Client: The target is a bacterial GIY-YIG nuclease family protein: MEIRQVLECFAGEFGGIASKFHIRQLKVNEAATCSESYVANPGVYVFWKPNAVVKVGRHLTNARKRALEHIGANTGGTMADLVGLEEARLLLFSVIDPADRHWVAAVEIYLEFKLSPEVRSARLG

The starting minibinder is: DTLAEIIATIRQMLEPDVFNKMMRDEFADKGLSDKELAAVTAKVYQSFKDALAQLEAEYKRKQQ

Consultant: All the structures and outcomes here are computed, by predicting each complex and assessing its interface, and none is measured.

Client: The first design is M13L/F27V. Binder M13, in helix 1, touches target A105 and L124, while binder F27, in helix 2, meets target T61 and R101. Predicted verdict?

Consultant: Detrimental. No reliable binding arrangement emerges. Both replacements are hydrophobic, so shape or size probably matters, though either swap could be responsible. The starting design remains the parent sequence, the best so far.

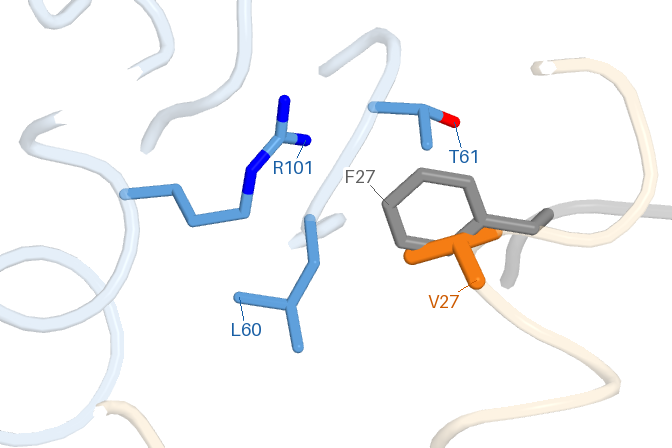
F27V near target L60, T61 and R101, with the old side chain gray, the new one orange and target residues blue. In every panel, a dashed line is a polar contact in that particular model; the discussion ignores those that don't recur across predictions.

Client: In binder helix 3, F48 rests against target L60, H102 and A105. Is predicted binding better after F48Y, or not?

Consultant: Not better; about unchanged, so F48 stays. The binder shifts, with tyrosine touching target A105 and I109 and hydrogen-bonding to R58. Keeping an aromatic ring probably makes the swap tolerable.

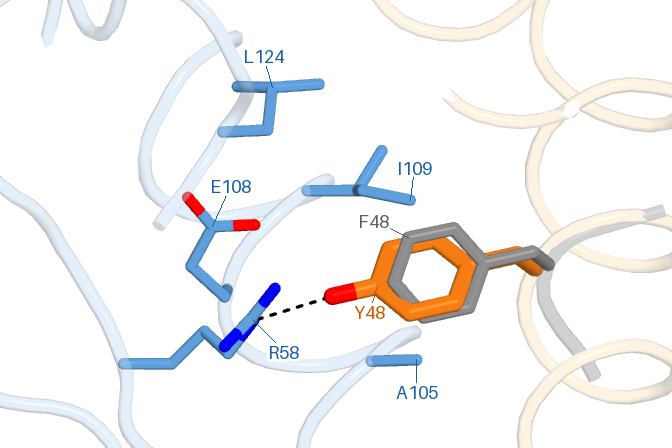
F48Y near target R58, A105 and I109, with the old binder overlaid on the new pose.

Client: Binder E26, in helix 2, forms salt bridges with target R58 and R123, touches H59 and L60, and hydrogen-bonds with L60 and T61. Binder S47, in helix 3, touches target H102. Claim: E26K/S47A and the parent sequence are predicted to bind about equally. True or false?

Consultant: False; the variant is predicted to bind far worse and cannot be placed reliably. Lysine facing the target's arginines suggests charge repulsion, although S47A may contribute.

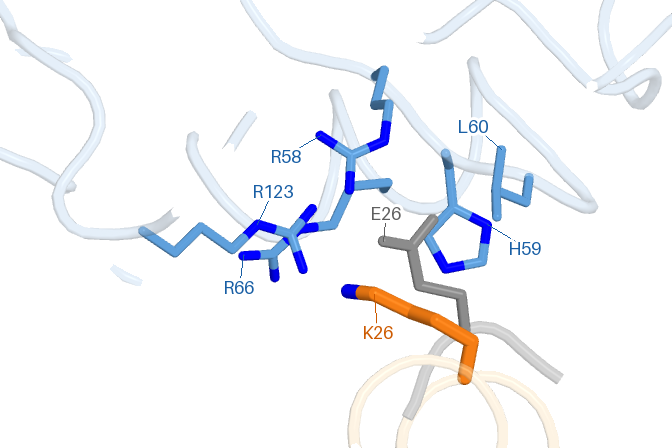
E26K overlaid on the earlier pose, near target R58, H59 and R123.

Client: Binder M23, in helix 2, only grazes target L60. Is modelled binding enhanced by M23I?

Consultant: No, essentially unaltered, and the swap is not kept. Isoleucine brushes the same residue just as lightly, suggesting a peripheral position.

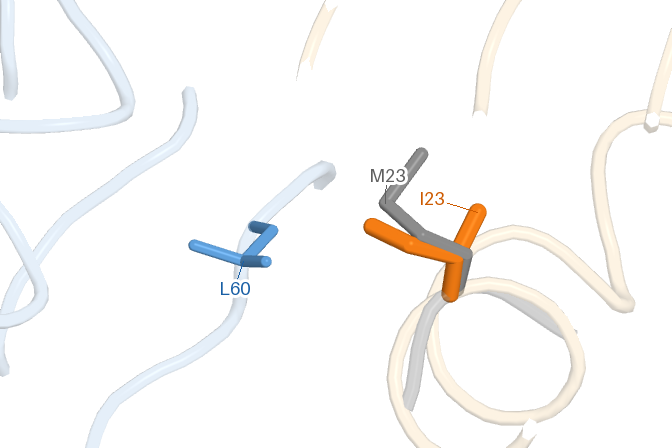
M23I beside target L60.

Client: I10V/E26L shortens binder I10, which meets target A106 from helix 1, and removes the acid paired with target R58 and R123. What is the computed verdict?

Consultant: Strongly detrimental, with no dependable placement on the target. Leucine cannot form salt bridges, a plausible cause, but its effect is not separated from valine's.

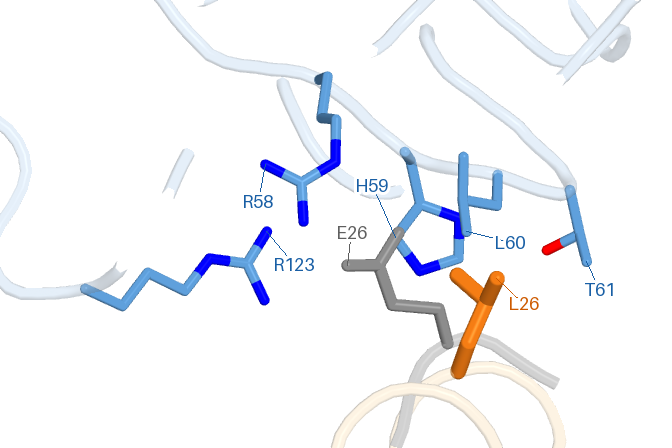
E26L overlaid on the earlier pose, near target R58, L60 and R123.

Client: In binder helix 2, M22 lies against target L60, and binder F27 against target T61 and R101. Is binding expected to be better after M22R/F27V, or not?

Consultant: Not. It's predicted to be far worse, and the binder's position becomes uncertain. Adding positive charge near an arginine-rich surface could hurt, as could losing the aromatic ring.

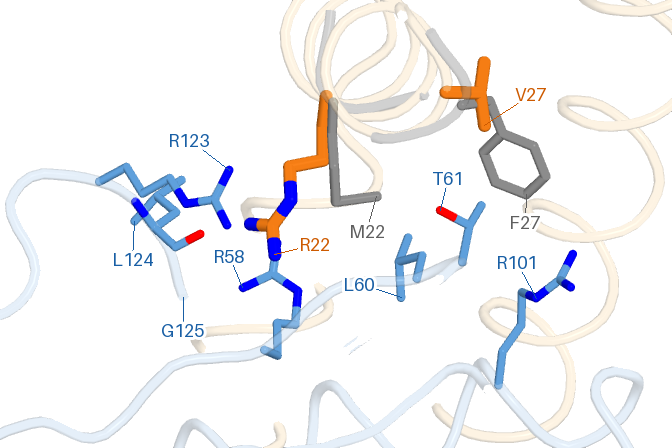
M22R/F27V overlaid on the earlier pose, near target R58, L60, T61 and R101.

Client: Binder T9, in helix 1, contacts target I109. True or false: T9R and the parent sequence have about equal predicted binding?

Consultant: False; the variant is predicted to bind better and becomes the parent sequence. Arginine still contacts target I109, so the contacts alone don't explain the gain. Its longer chain may cover that hydrophobic surface better while leaving the charged tip exposed.

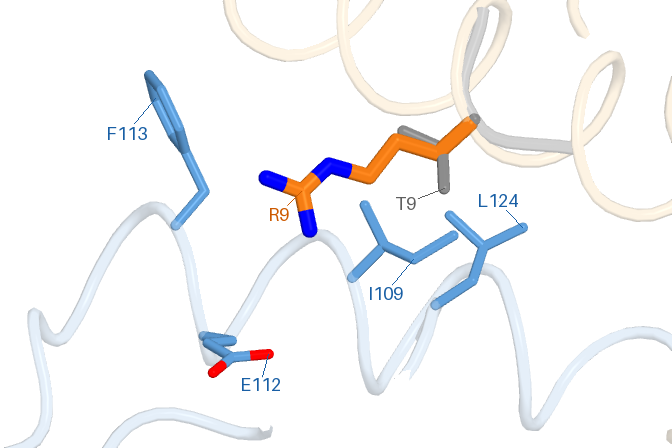
T9R among target I109, E112, F113 and L124.

Client: E26S/S47A replaces the binder's acid facing target R58 and R123, and its serine against target H102. Does this design enhance predicted binding?

Consultant: No, it is greatly diminished, and no convincing complex forms. Serine is uncharged, so losing the acid may be damaging even without repulsion, though S47A again clouds the comparison.

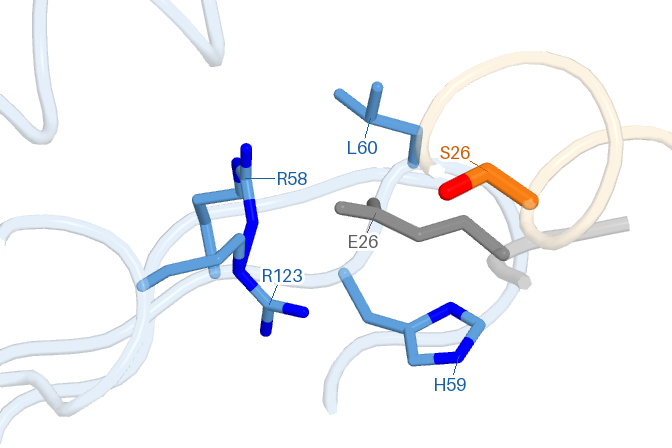
E26S near target R58, H59, L60 and R123.

Client: Binder D29, in the loop after helix 2, makes a salt bridge with target K65. Predicted verdict on D29G?

Consultant: Strongly detrimental. Glycine holds no lasting contact, and the binder shifts, its I6 leaving target A106 and Y110 for F113. Losing the charge pair, loosening the loop, or both could explain this.

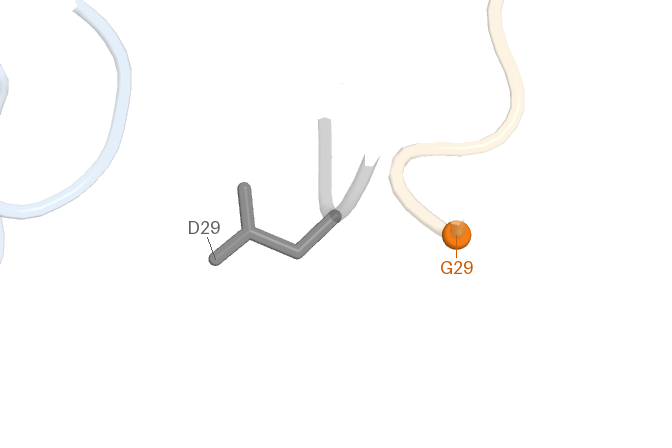
D29G, with the old binder overlaid on the new pose.

Client: Binder Q12, in helix 1, has no consistent target contact, while binder Q54, in helix 3, touches target W103. Is modelled binding better after Q12A/Q54F, or not?

Consultant: Not. It's worse in the prediction. Alanine makes no lasting contact either, and phenylalanine still meets target W103. These contacts don't explain the decline or show which swap causes it.

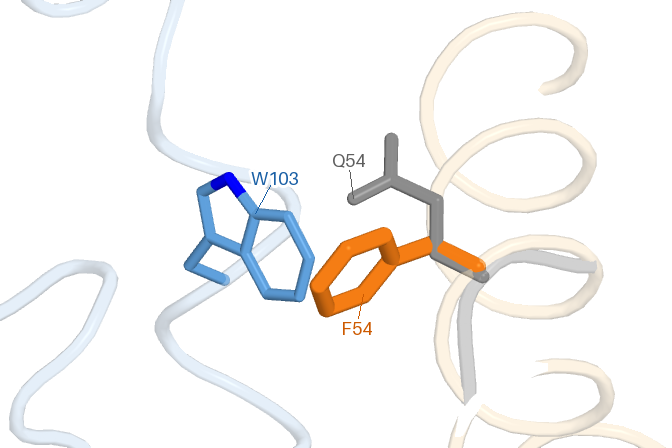
Q54F beside target W103.

Client: F48L replaces the binder's ring against target L60, H102 and A105. Claim: its predicted binding roughly matches the parent sequence's. True or false?

Consultant: False; it is predicted to bind far worse. Leucine only skims target H102 and A105, and binder Q54 loses target W103. Leucine probably cannot fill the space that a broad, flat ring occupies.

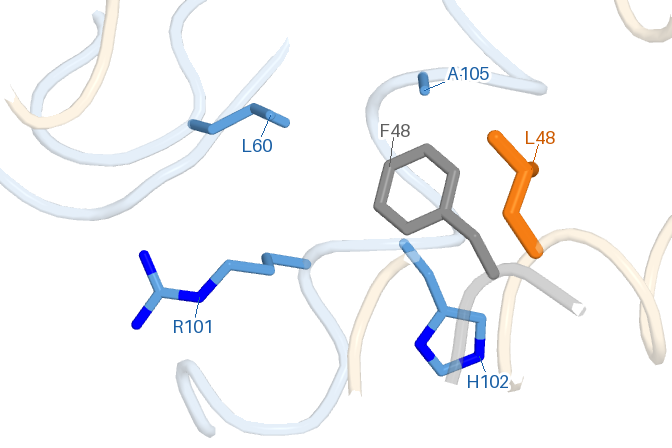
F48L near target L60, H102 and A105.

Client: E26Y/S47D changes the binder's partner for target R58 and R123, and its serine beside target H102. Is computed binding enhanced?

Consultant: No, sharply diminished, without a trustworthy bound arrangement. Tyrosine is bulky and uncharged, probably a poor substitute for the acid, and the new aspartate may carry its own cost.

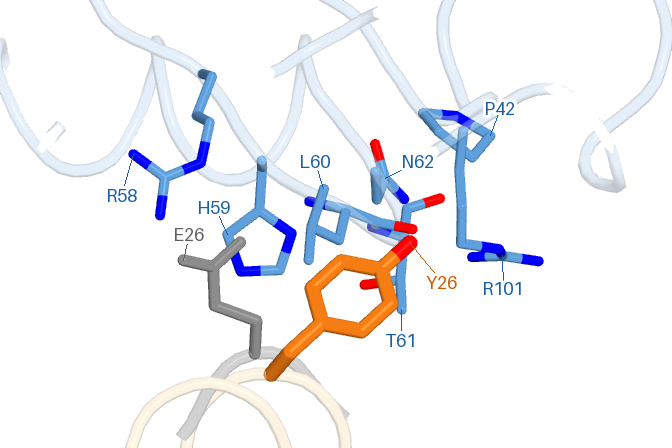
E26Y overlaid on the earlier pose, near target R58, H59, L60 and T61.

Client: Binder D29 pairs with target K65, and binder F48 sits against target L60, H102 and A105. Modelled verdict on D29E/F48T?

Consultant: Strongly detrimental. The binder shifts, and glutamate preserves the salt bridge, but threonine merely grazes target A105. The missing ring is the likelier cause, given F48L, although neither swap is isolated here.

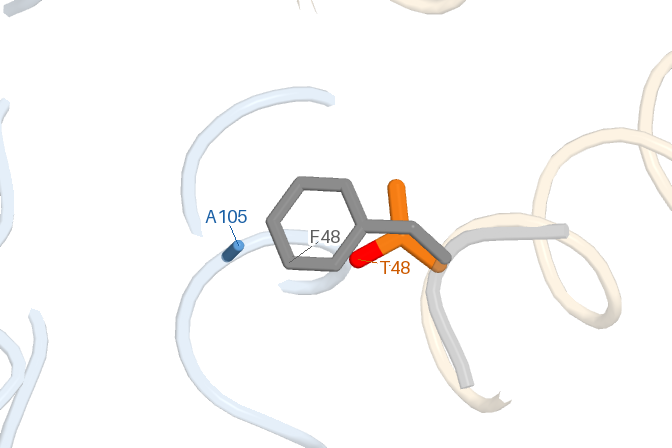
F48T near target A105, with the old binder overlaid on the new pose.

Client: F48M puts methionine in place of that same ring by target L60, H102 and A105. Is predicted binding better, or not?

Consultant: Not. It's far worse, and the prediction settles on no reliable placement. Even a long, adaptable hydrophobic chain seems unable to replace an aromatic one here.

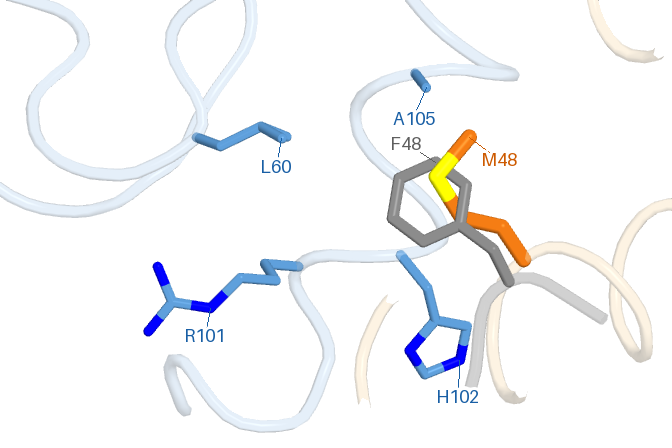
F48M near target L60, R101, H102 and A105.

Client: In helix 1, binder T2 touches target Y110 and F113, and binder I10 touches target A106. True or false: T2Y/I10V is predicted to bind about as well as the parent sequence?

Consultant: False; it is predicted to bind worse. Tyrosine keeps threonine's contacts and adds target K114, while valine only brushes target I109. Looser packing at binder position 10 may outweigh the added contact, but either swap could be at fault.

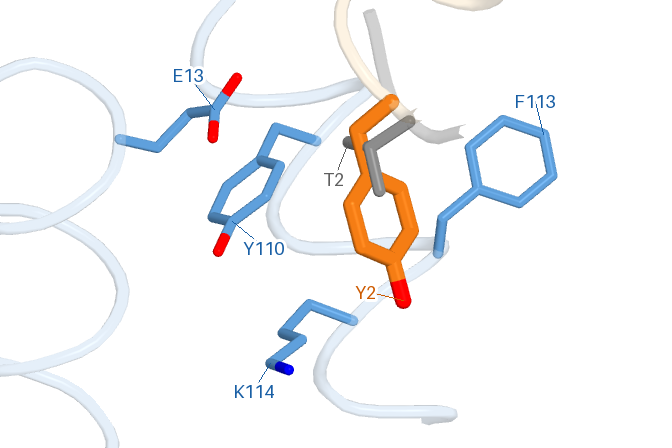
T2Y among target E13, Y110, F113 and K114.

Client: Binder F27 leans on target T61 and R101. Is expected binding enhanced by F27R?

Consultant: No, greatly diminished, leaving the binder without a well-defined position. Arginine may repel target R101. The designs containing F27V also fare poorly, which is consistent with the ring itself mattering.

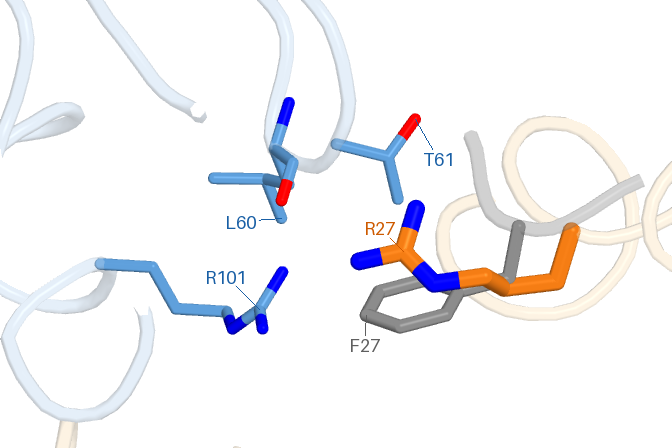
F27R overlaid on the earlier pose, near target L60, T61 and R101.

Client: Binder Q12 has no regular partner, and binder K30, in the loop, touches target T61. Predicted verdict on Q12I/K30E?

Consultant: Neutral, so the parent sequence still carries only T9R. Isoleucine finds no lasting contact, and glutamate still touches target T61, suggesting that this contact depends little on charge.

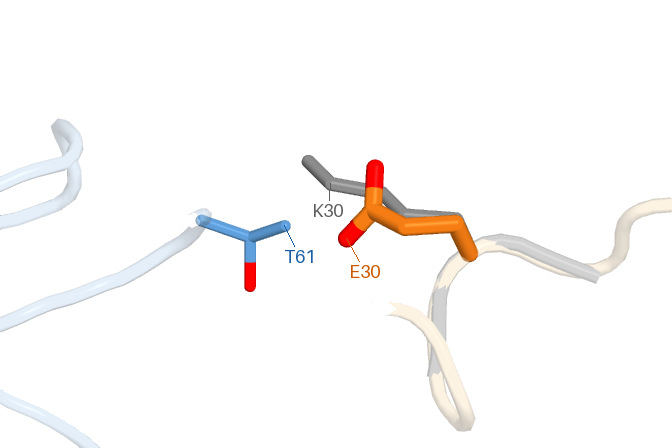
K30E beside target T61.

Client: Binder E5, in helix 1, lightly brushes target I109 and F113, while binder E26 bridges target R58 and R123. Is predicted binding better after E5I/E26D, or not?

Consultant: Better, yes, by a large predicted margin, and this becomes the parent sequence. Isoleucine settles against target F113. Aspartate loses the salt bridge to target R58 but keeps the one to R123, along with the H59 contact and the hydrogen bonds to L60 and T61. Better hydrophobic packing and a shorter, less flexible acid could each help; neither can take sole credit.

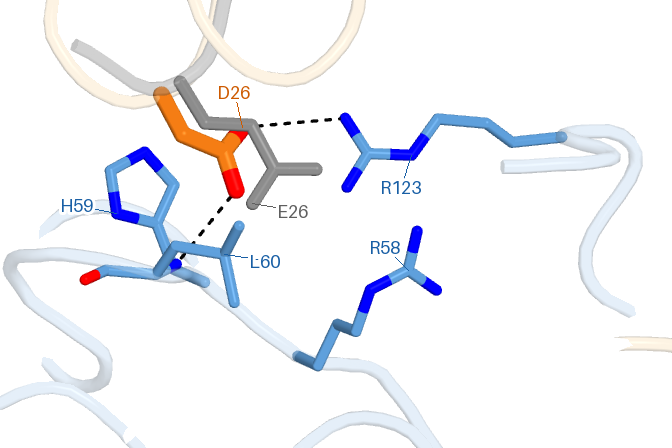
E26D near target R58, H59, L60 and R123.

Client: Binder T2 contacts target Y110 and F113, and binder A51, in helix 3, contacts target H102 and W103. Is modelled binding enhanced by T2S/A51M?

Consultant: Yes, enhanced, and both swaps are carried forward. Each position keeps its partners, and serine adds a hydrogen bond to target E13. Elsewhere, binder I10 moves from target A106 to A105, and binder F48 loses target L60. The gain may come from the hydrogen bond, from methionine covering more of the target's rings, or from both.

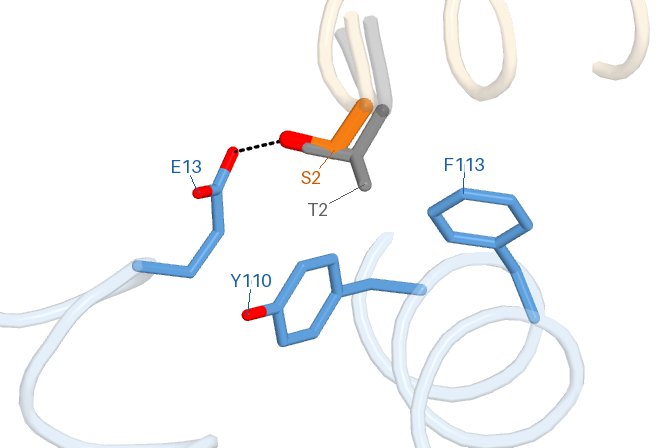
T2S near target E13, Y110 and F113.

Client: Which design is best overall?

Consultant: The one carrying T2S/E5I/T9R/E26D/A51M. It has a confidently modelled interface and is predicted to bind far better than the start: DSLAIIIARIRQMLEPDVFNKMMRDDFADKGLSDKELAAVTAKVYQSFKDMLAQLEAEYKRKQQ

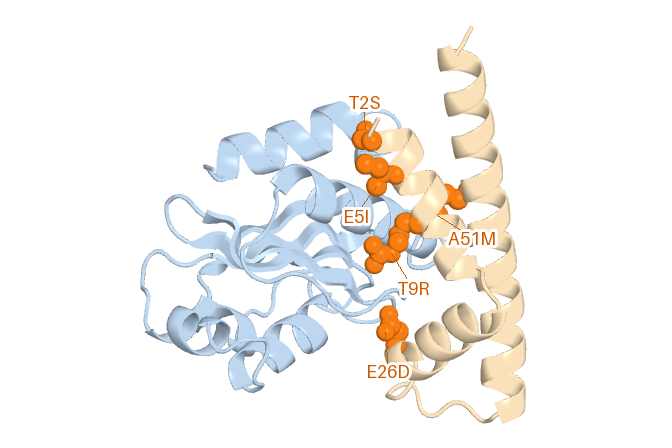
The final complex, with the target pale blue, the binder pale orange and side chains that differ from the start as orange spheres.

Client: What does this target want from a binder?

Consultant: The predictions favor an acid at binder position 26, facing target R123 and hydrogen-bonding to the loop at L60 and T61. Nearby, they favor phenylalanine at binder 27, against target T61 and R101, and aspartate at binder 29, paired with target K65. Binder 48 appears to need an aromatic ring by target A105, with phenylalanine and tyrosine about equal.

Along the target's helical surface from H102 to F113, they favor mostly hydrophobic packing, supplied in the best design by binder I5, I6, I10, M13 and M51. Arginine at binder 9 helps on its own, and in the final model it also reaches target L124 and the backbone of R123. Binder I5 with D26, and S2 with M51, are supported only as pairs.

The predictions argue against leucine or methionine at binder 48, arginine at 27 and glycine at 29. Removing the acid at 26 is also best avoided, since every design that does so fares far worse, though always alongside another swap.